# Shaping a nanobody against MraZ

Target, the transcriptional regulator MraZ from Frankia casuarinae: MFLGSHAPRLDDKGRLTLPAKFRDELEGGLVITKGQERCLYVFPMAEFTRISESLRTVPVTAKALRDYSRVFFSSAADDVPDRQGRITVPAPLRSYAGLMRDCVVNGANTRIEIWDAQRWQAYLESQEESFAELSEEVLPGVI

Starting nanobody: DVQLVESGGGLVQPGGSLRLSCAASESILRLGLMAWYRQGPGEQRELVAVINTKGSTVYADSVKGRFTISRDNAKNMVYLLMSNLRPEDTAVYYCNRPPFGPWGQGTQVTVSS

In silico complex, binder last:
């Protein structure tokens, strides 16, 4: 489970230092790919494998799923954090997400998300009013 | 179009060992994740093991501790070392680039006394 928000900086070689608390679940390997809202998703290799197997059994006639899968998997790169807890974000993925020097690394339960810091702030501000007004209907019986 | 050719299957007694090989027609470093699948008689193909370009692995629970996936990026080879084989390991074994890579002919493993 990945929780919390951290603000690392990209170095000159396109590397990000992961928070120490995220590293244990990623020591067994990770996959980074394109995420929704022009962010990046980082999965533990076991979780990425589970998602991959779920998608393999879906009928190829579902065009939207086929298109999504092609982008998702063709953009994916595997990695392992180095001794300093750094991962390399490939240049095509940095371009897709509009990553500048300042980034935000978010825990999103089963995955990590990497955002450009300014884009994350804008997204969060745009969503907080809706969140503050959420009803029990959206989260019935949970909170 | 990548081609994957499996070999090393055969007939083996329970408790025995086999090493499967997968030869790829292009760089497996460029291909990324590589996997072994198996399909038993009347069954669907199931994932056995996955290995990434840096040697990290994921195993199915049924083979954990008995099977070892490995890769040699320089030789474009992926291996599956199977130890302590059981009759339920009888299947055709396939090398694949998940989730949508091509399937080869597979290699038959039969565990029988």
């Amino acid at each position: 489970m990945f929780l919390g928000s951290h603000a690392p900086r990209l170095d000159d070689k396109g590397r990000l230092t992961l928070p120490a608390k995220f590293r244990d679940e990623l020591e067994g390997g990770l996959v980074i790919t394109k995420g929704q809202e022009r962010c990046l998703y980082v999965f533990p290799m076991a979780e990425f494998t589970r998602i991959s197997e779920s998608l393999r059994t879906v009928p190829v006639t579902a065009k939207a799923l086929r298109d999504y899968s092609r982008v998702f998997f063709s953009s994916a790169a595997d990695d392992v954090p180095d001794r300093q807890g750094r991962i390399t974000v490939p240049a095509p993925l940095r371009s897709y997400a509009g990553l500048m020097r300042d980034c935000v690394v978010n825990g999103a339960n089963t995955r990590i998300e990497i955002w450009d810091a300014q884009r994350w702030q804008a997204y969060l501000e745009s969503q907080e009013e809706s969140f503050a007004e959420l009803s029990e209907e959206v989260l019935p019986g949970v909170i | 179009d990548v081609q994957l050719v499996e070999s090393g299957g055969g007939l083996v007694q329970p408790g025995g060992s086999l090493r499967l090989s997968c030869a790829a027609s292009e760089s497996i470093l460029r291909l990324g994740l590589m996997a072994w699948y198996r399909q038993g008689p009347g069954e669907q193909r199931e994932l056995v093991a996955v290995i990434n370009t840096k040697g990290s692995t994921v195993y199915a629970d049924s083979v954990k501790g008995r099977f070892t996936i490995s890769r040699d990026n320089a030789k474009n080879m992926v291996y599956l070392l199977m130890s302590n084989l059981r009759p339920e390991d009888t299947a055709v074994y396939y090398c694949n680039r998940p989730p949508f890579g091509p399937w080869g002919q597979g290699t038959q493993v039969t565990v029988s006394s």

The MraZ site combines helical residues (M45, A46, F48, T49, S52, E53, R56, F73) with strand and loop segments (G28 to V31, D78 to V80). The nanobody meets it mainly through its binding loops, CDR1 to CDR3. Numbering is sequential along each chain, with no antibody scheme.

All structures and binding effects here are computed, not measured. Each step mutates the parent sequence, the best nanobody so far.

## CDR2 and its neighbouring loops

Problem 1. Binder S56 hydrogen-bonds to the backbone of target G28. Where does S56G land relative to the parent sequence?

Solution. Above it in predicted binding, so S56G is carried forward. Glycine only grazes MraZ, but binder Y37, N52 and T57 gain hydrogen bonds to target R56, D79 and G28, respectively. Removing the side chain probably lets the loop settle closer.

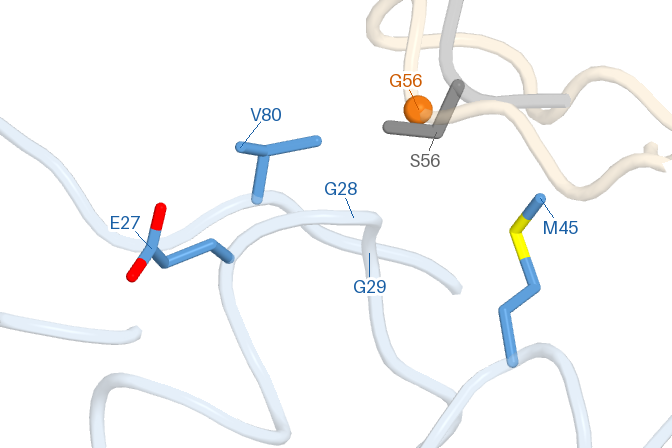
S56G near target G28, G29, M45 and V80, with the old side chain gray, the new residue orange and the target blue. These views use one predicted model apiece and draw its polar contacts as dashes; a bond that most other predictions lack is treated as absent in the text.

Problem 2. Binder N52 touches target M45 and D78 and hydrogen-bonds to the D79 backbone. Binder P99 touches target S52 and F73, and its backbone bonds to R56. Predict the effect of N52W/P99V on complex formation.

Solution. It is predicted to be strongly disfavoured, with no reliable binding pose. Tryptophan may crowd a snug polar site, though either mutation could be responsible.

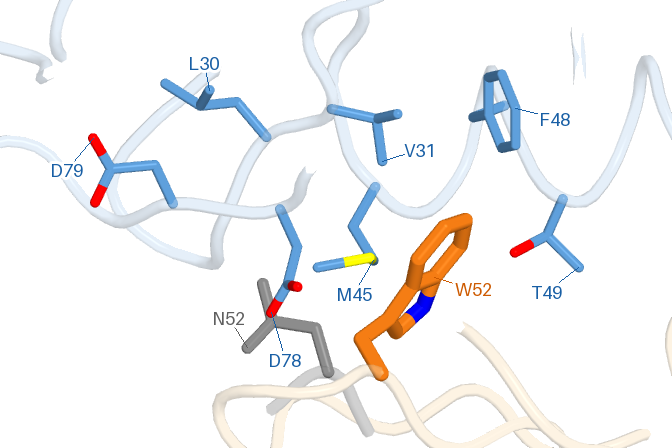
N52W near target M45, D78 and D79.

Problem 3. Binder K54 forms a salt bridge with target D79 and rests against V80. What does K54Y do to binding?

Solution. It sharply weakens predicted binding, and no convincing complex emerges. A rigid, neutral ring plausibly suits this acidic patch less well than flexible, positive lysine.

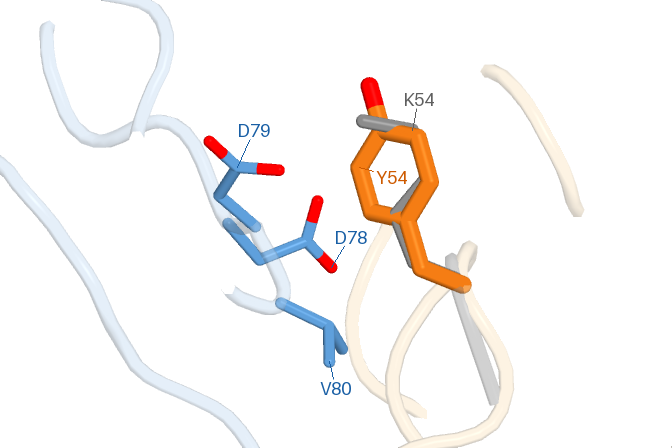
K54Y beside target D78, D79 and V80.

Problem 4. Binder T57 shares a backbone-to-backbone hydrogen bond with target G28. Does T57N weaken or strengthen the modelled grip?

Solution. Neither: it is essentially unchanged, and the parent sequence keeps threonine. The bond persists, presumably because it needs no particular side chain, and binder L33 gains contact with target M45.

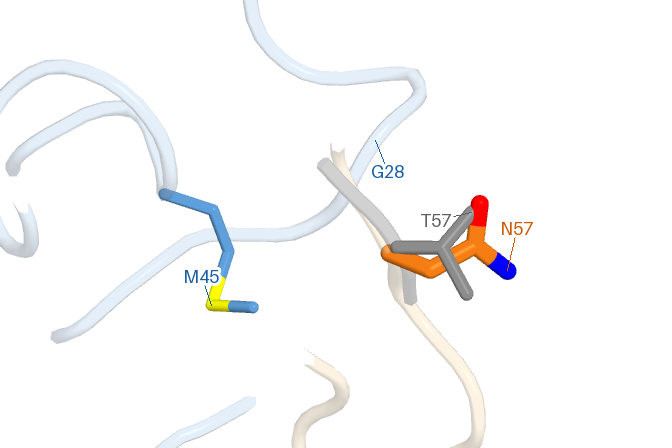
T57N beside target G28 and M45.

## Around target M45, F48 and D78

Problem 5. Binder G32 brushes target D78, and binder V50 lies against target M45. Would G32D/V50P bind better or worse than the parent sequence?

Solution. Far worse, by prediction. P50 still meets M45, while D32 finds no stable partner. Binder L33 loses target F48 and D78, and binder Y37 loses its bond to target R56. Aspartate might repel D78, or proline might distort the backbone; this step cannot separate them.

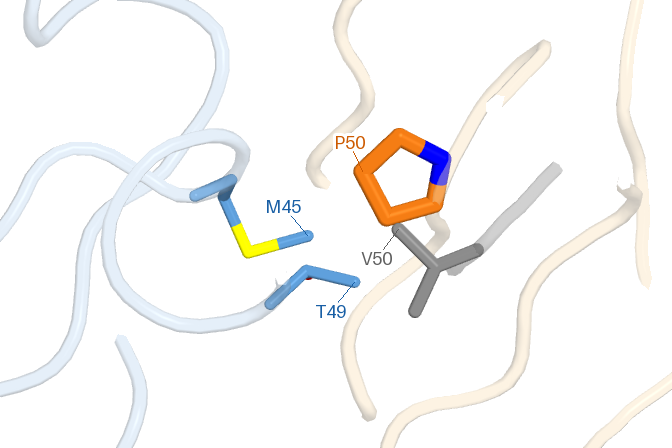
V50P near target M45 and T49.

Problem 6. Binder L33 nestles against target F48 and D78. Where does L33Y land relative to the parent sequence?

Solution. Far below it in predicted binding, without a dependable pose. The space probably cannot hold tyrosine's longer, polar-tipped side chain.

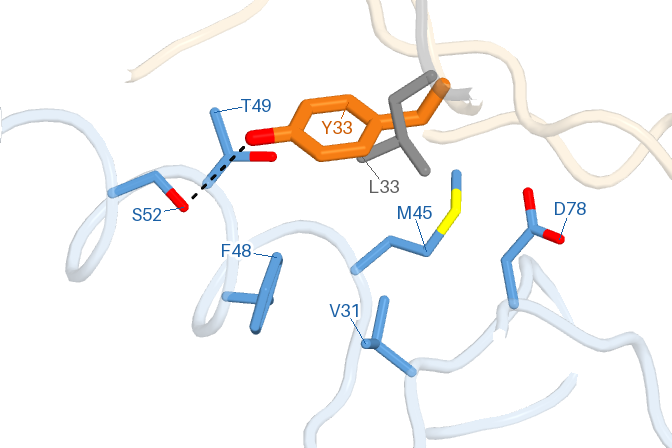
L33Y among target V31, M45, F48 and D78.

Problem 7. Binder N52 bonds to the backbone of target D79, while binder K54 pairs with that aspartate's charge. Predict the effect of N52S/K54R on complex formation.

Solution. It is predicted to be heavily disfavoured, and the nanobody's placement becomes uncertain. Serine may be too short for the bond, or arginine may fit poorly despite keeping the charge.

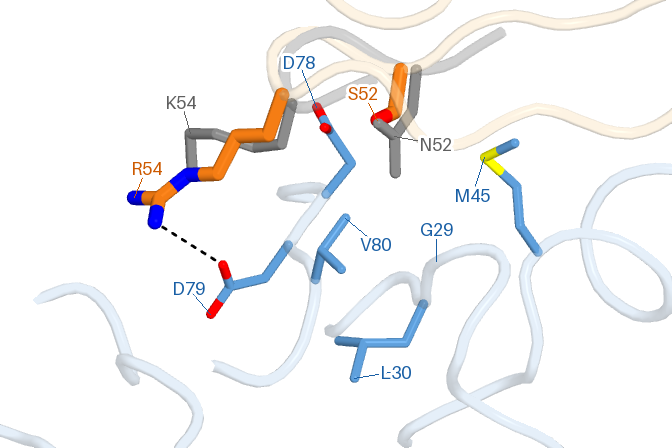
N52S/K54R near target M45, D78, D79 and V80.

## CDR3 and the helical face

Problem 8. Binder P98 only skims target E53 and R56, and binder G101 makes no lasting contact. What does P98L/G101L do to binding?

Solution. It greatly strengthens predicted binding, and both mutations join S56G in the parent sequence. L98 lies across target F48, T49 and S52, while the L101 backbone hydrogen-bonds to target R56. Binder L33 and F100 gain contact with target V31 and S52, respectively.

Binder K54 trades its salt bridge for a bond to the target D78 backbone, and binder Y37 loses its bond to R56. Burying more nonpolar surface likely outweighs these losses, though neither leucine can be credited alone.

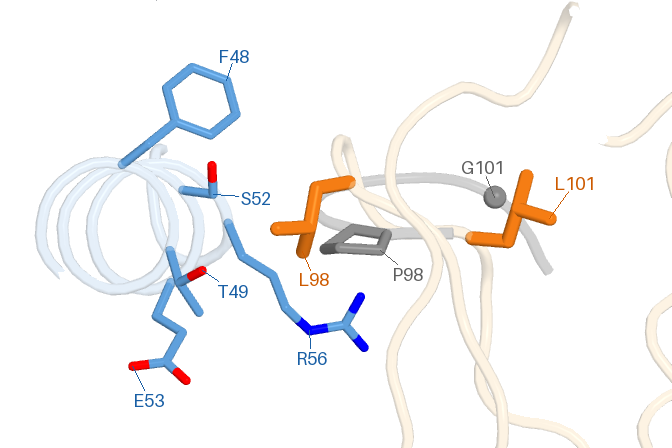
P98L/G101L facing target F48, T49, S52, E53 and R56.

## Across the helical and strand contacts

Problem 9. Binder T53 presses against target D78 and hydrogen-bonds to it through backbone and side chain. Binder P99 touches target F73. Does T53S/P99I weaken or strengthen the modelled grip?

Solution. It weakens it. S53 keeps the bonds but loses the packing, and I99 still meets F73. Binder K54 regains its salt bridge, but binder L33 and F100 lose target F48 and S52, respectively. Threonine's methyl group or proline's rigidity may help seat the loops.

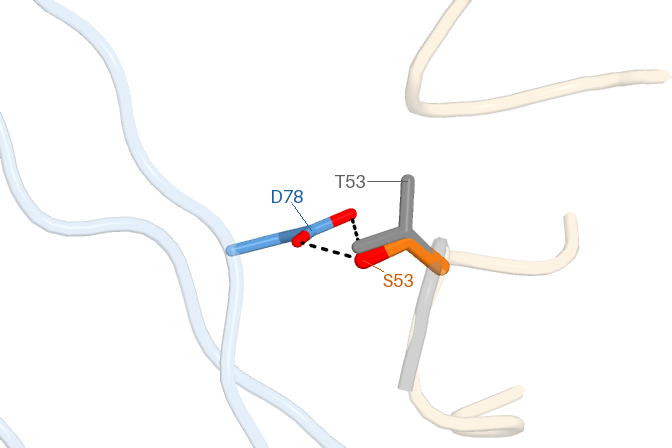
T53S beside target D78.

Problem 10. Binder V50 touches target M45, and binder T53 hydrogen-bonds to target D78. Would V50I/T53V bind better or worse than the parent sequence?

Solution. It is expected to bind far worse, and no trustworthy pose is found. Valine lacks the hydroxyl that bonds to D78, and isoleucine may crowd M45; either could explain the drop.

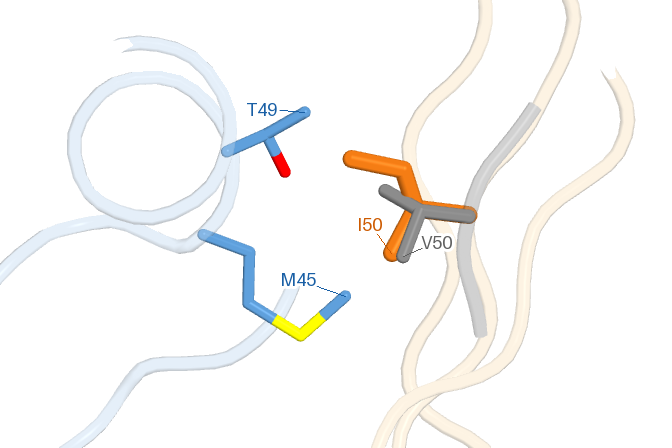
V50I near target M45 and T49, with the variant overlaid on the parent's pose.

Problem 11. Binder V58 sits against target M45 and A46. Where does V58W land relative to the parent sequence?

Solution. Far below it in computed binding. Tryptophan keeps A46 but loses M45, suggesting that the large ring cannot tuck in as valine does.

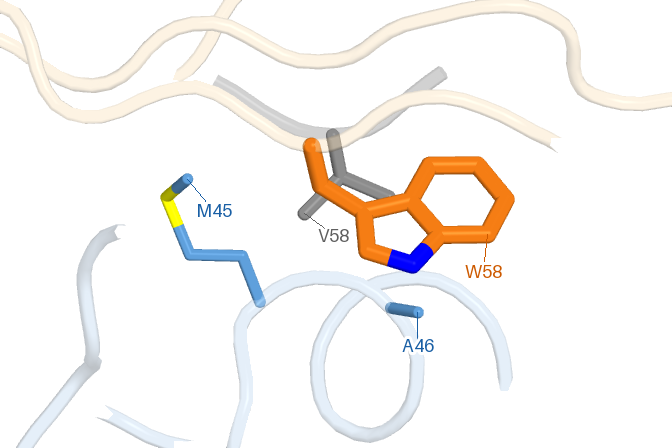
V58W beside target M45 and A46.

Problem 12. Binder F100 covers target S52, E53 and R56. Predict the effect of F100A on complex formation.

Solution. It is predicted to be disfavoured. Alanine hardly reaches R56, and binder L33 and L98 lose target V31 and F48, respectively. The ring probably both covers the helix and steadies nearby packing.

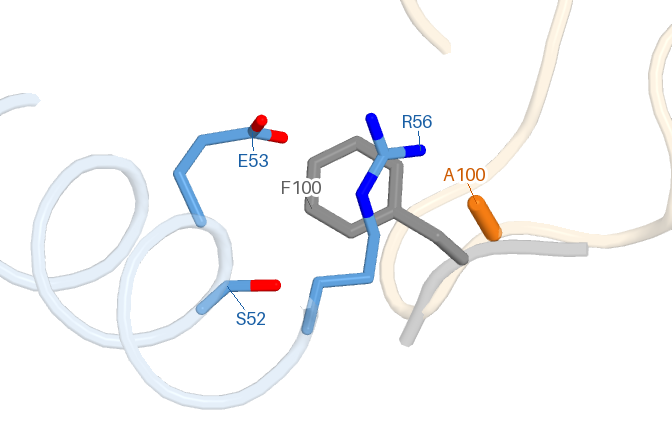
F100A facing target S52, E53 and R56.

Problem 13. Binder L33 now touches target V31, F48 and D78. What does L33I do to binding?

Solution. Nothing notable: predicted binding holds steady, and leucine stays. Isoleucine keeps F48 and D78 and exchanges V31 for M45, so an aliphatic side chain of the same size apparently suffices.

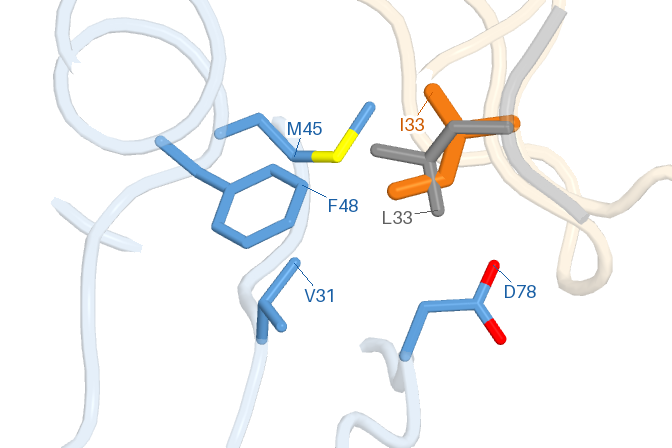
L33I among target V31, M45, F48 and D78.

Problem 14. Binder N52 still touches target M45 and D78 and bonds to the D79 backbone. Does N52D weaken or strengthen the modelled grip?

Solution. It weakens it severely, leaving no well-defined complex. Aspartate is similar in size, so the likely causes are a lost hydrogen-bond donor and a negative charge beside target D78 and D79.

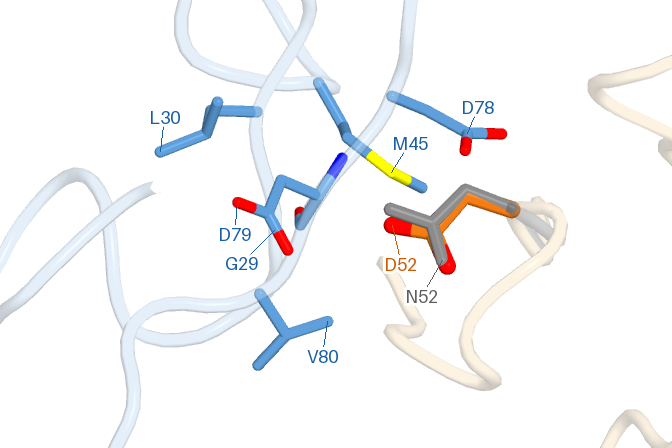
N52D near target M45, D78 and D79, with the variant overlaid on the parent's pose.

Problem 15. Binder G56 lightly brushes target G28, G29, M45 and V80, while binder F100 covers target S52, E53 and R56. Would G56Y/F100L bind better or worse than the parent sequence?

Solution. Far worse, by prediction. Y56 contacts target E27, G28 and V80, while L100 keeps only R56. Binder N52 and K54 lose their bonds to the target backbone, although the K54 salt bridge returns. Tyrosine may prop CDR2 away, and leucine's smaller footprint may also contribute.

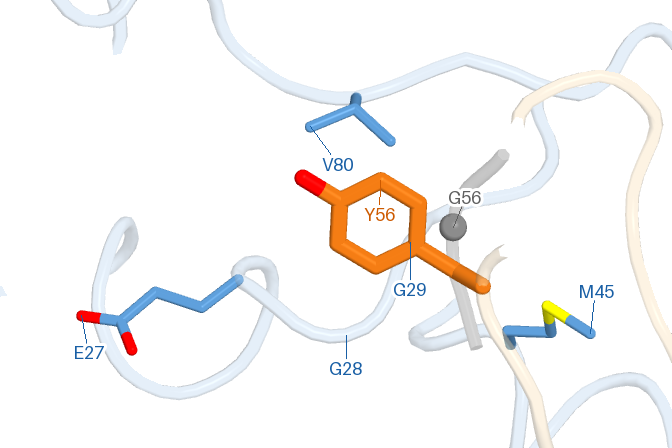
G56Y near target E27, G28 and V80.

## The whole interface

The best design carries S56G/P98L/G101L, has a confidently modelled interface, and is predicted to bind far better than the start.

Its sequence: DVQLVESGGGLVQPGGSLRLSCAASESILRLGLMAWYRQGPGEQRELVAVINTKGGTVYADSVKGRFTISRDNAKNMVYLLMSNLRPEDTAVYYCNRLPFLPWGQGTQVTVSS

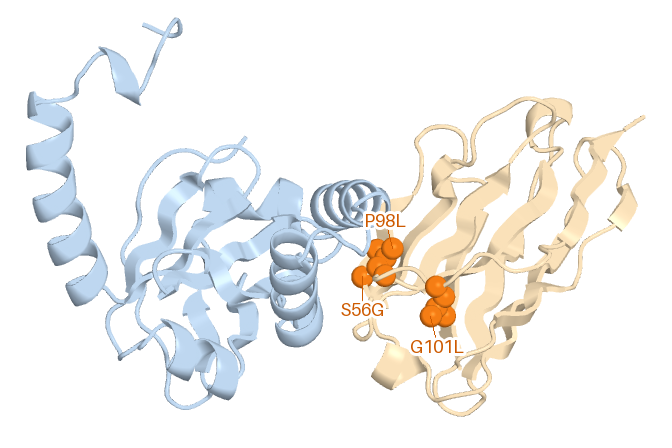
The final complex, with MraZ pale blue, the nanobody pale orange and the side chains changed by S56G/P98L/G101L as orange spheres.

On MraZ's helical face, the predictions favor fitted nonpolar side chains: leucine or isoleucine at binder position 33, compact valines at 50 and 58, the L98 and L101 pair, and phenylalanine at 100. Binder P99 meets target F73, and binder Y37 hydrogen-bonds to target E53.

Along target D78 and D79, they favor the binder's neutral amide at 52, threonine at 53 and lysine at 54, although its salt bridge appears dispensable. Beside target G28, they favor glycine at binder position 56, while 57 bonds through its backbone and accepts threonine or asparagine.

The predictions argue against large aromatic rings at binder positions 33, 54 and 58 (possibly also 52 and 56), a negative charge at 52, and trimming F100 to alanine.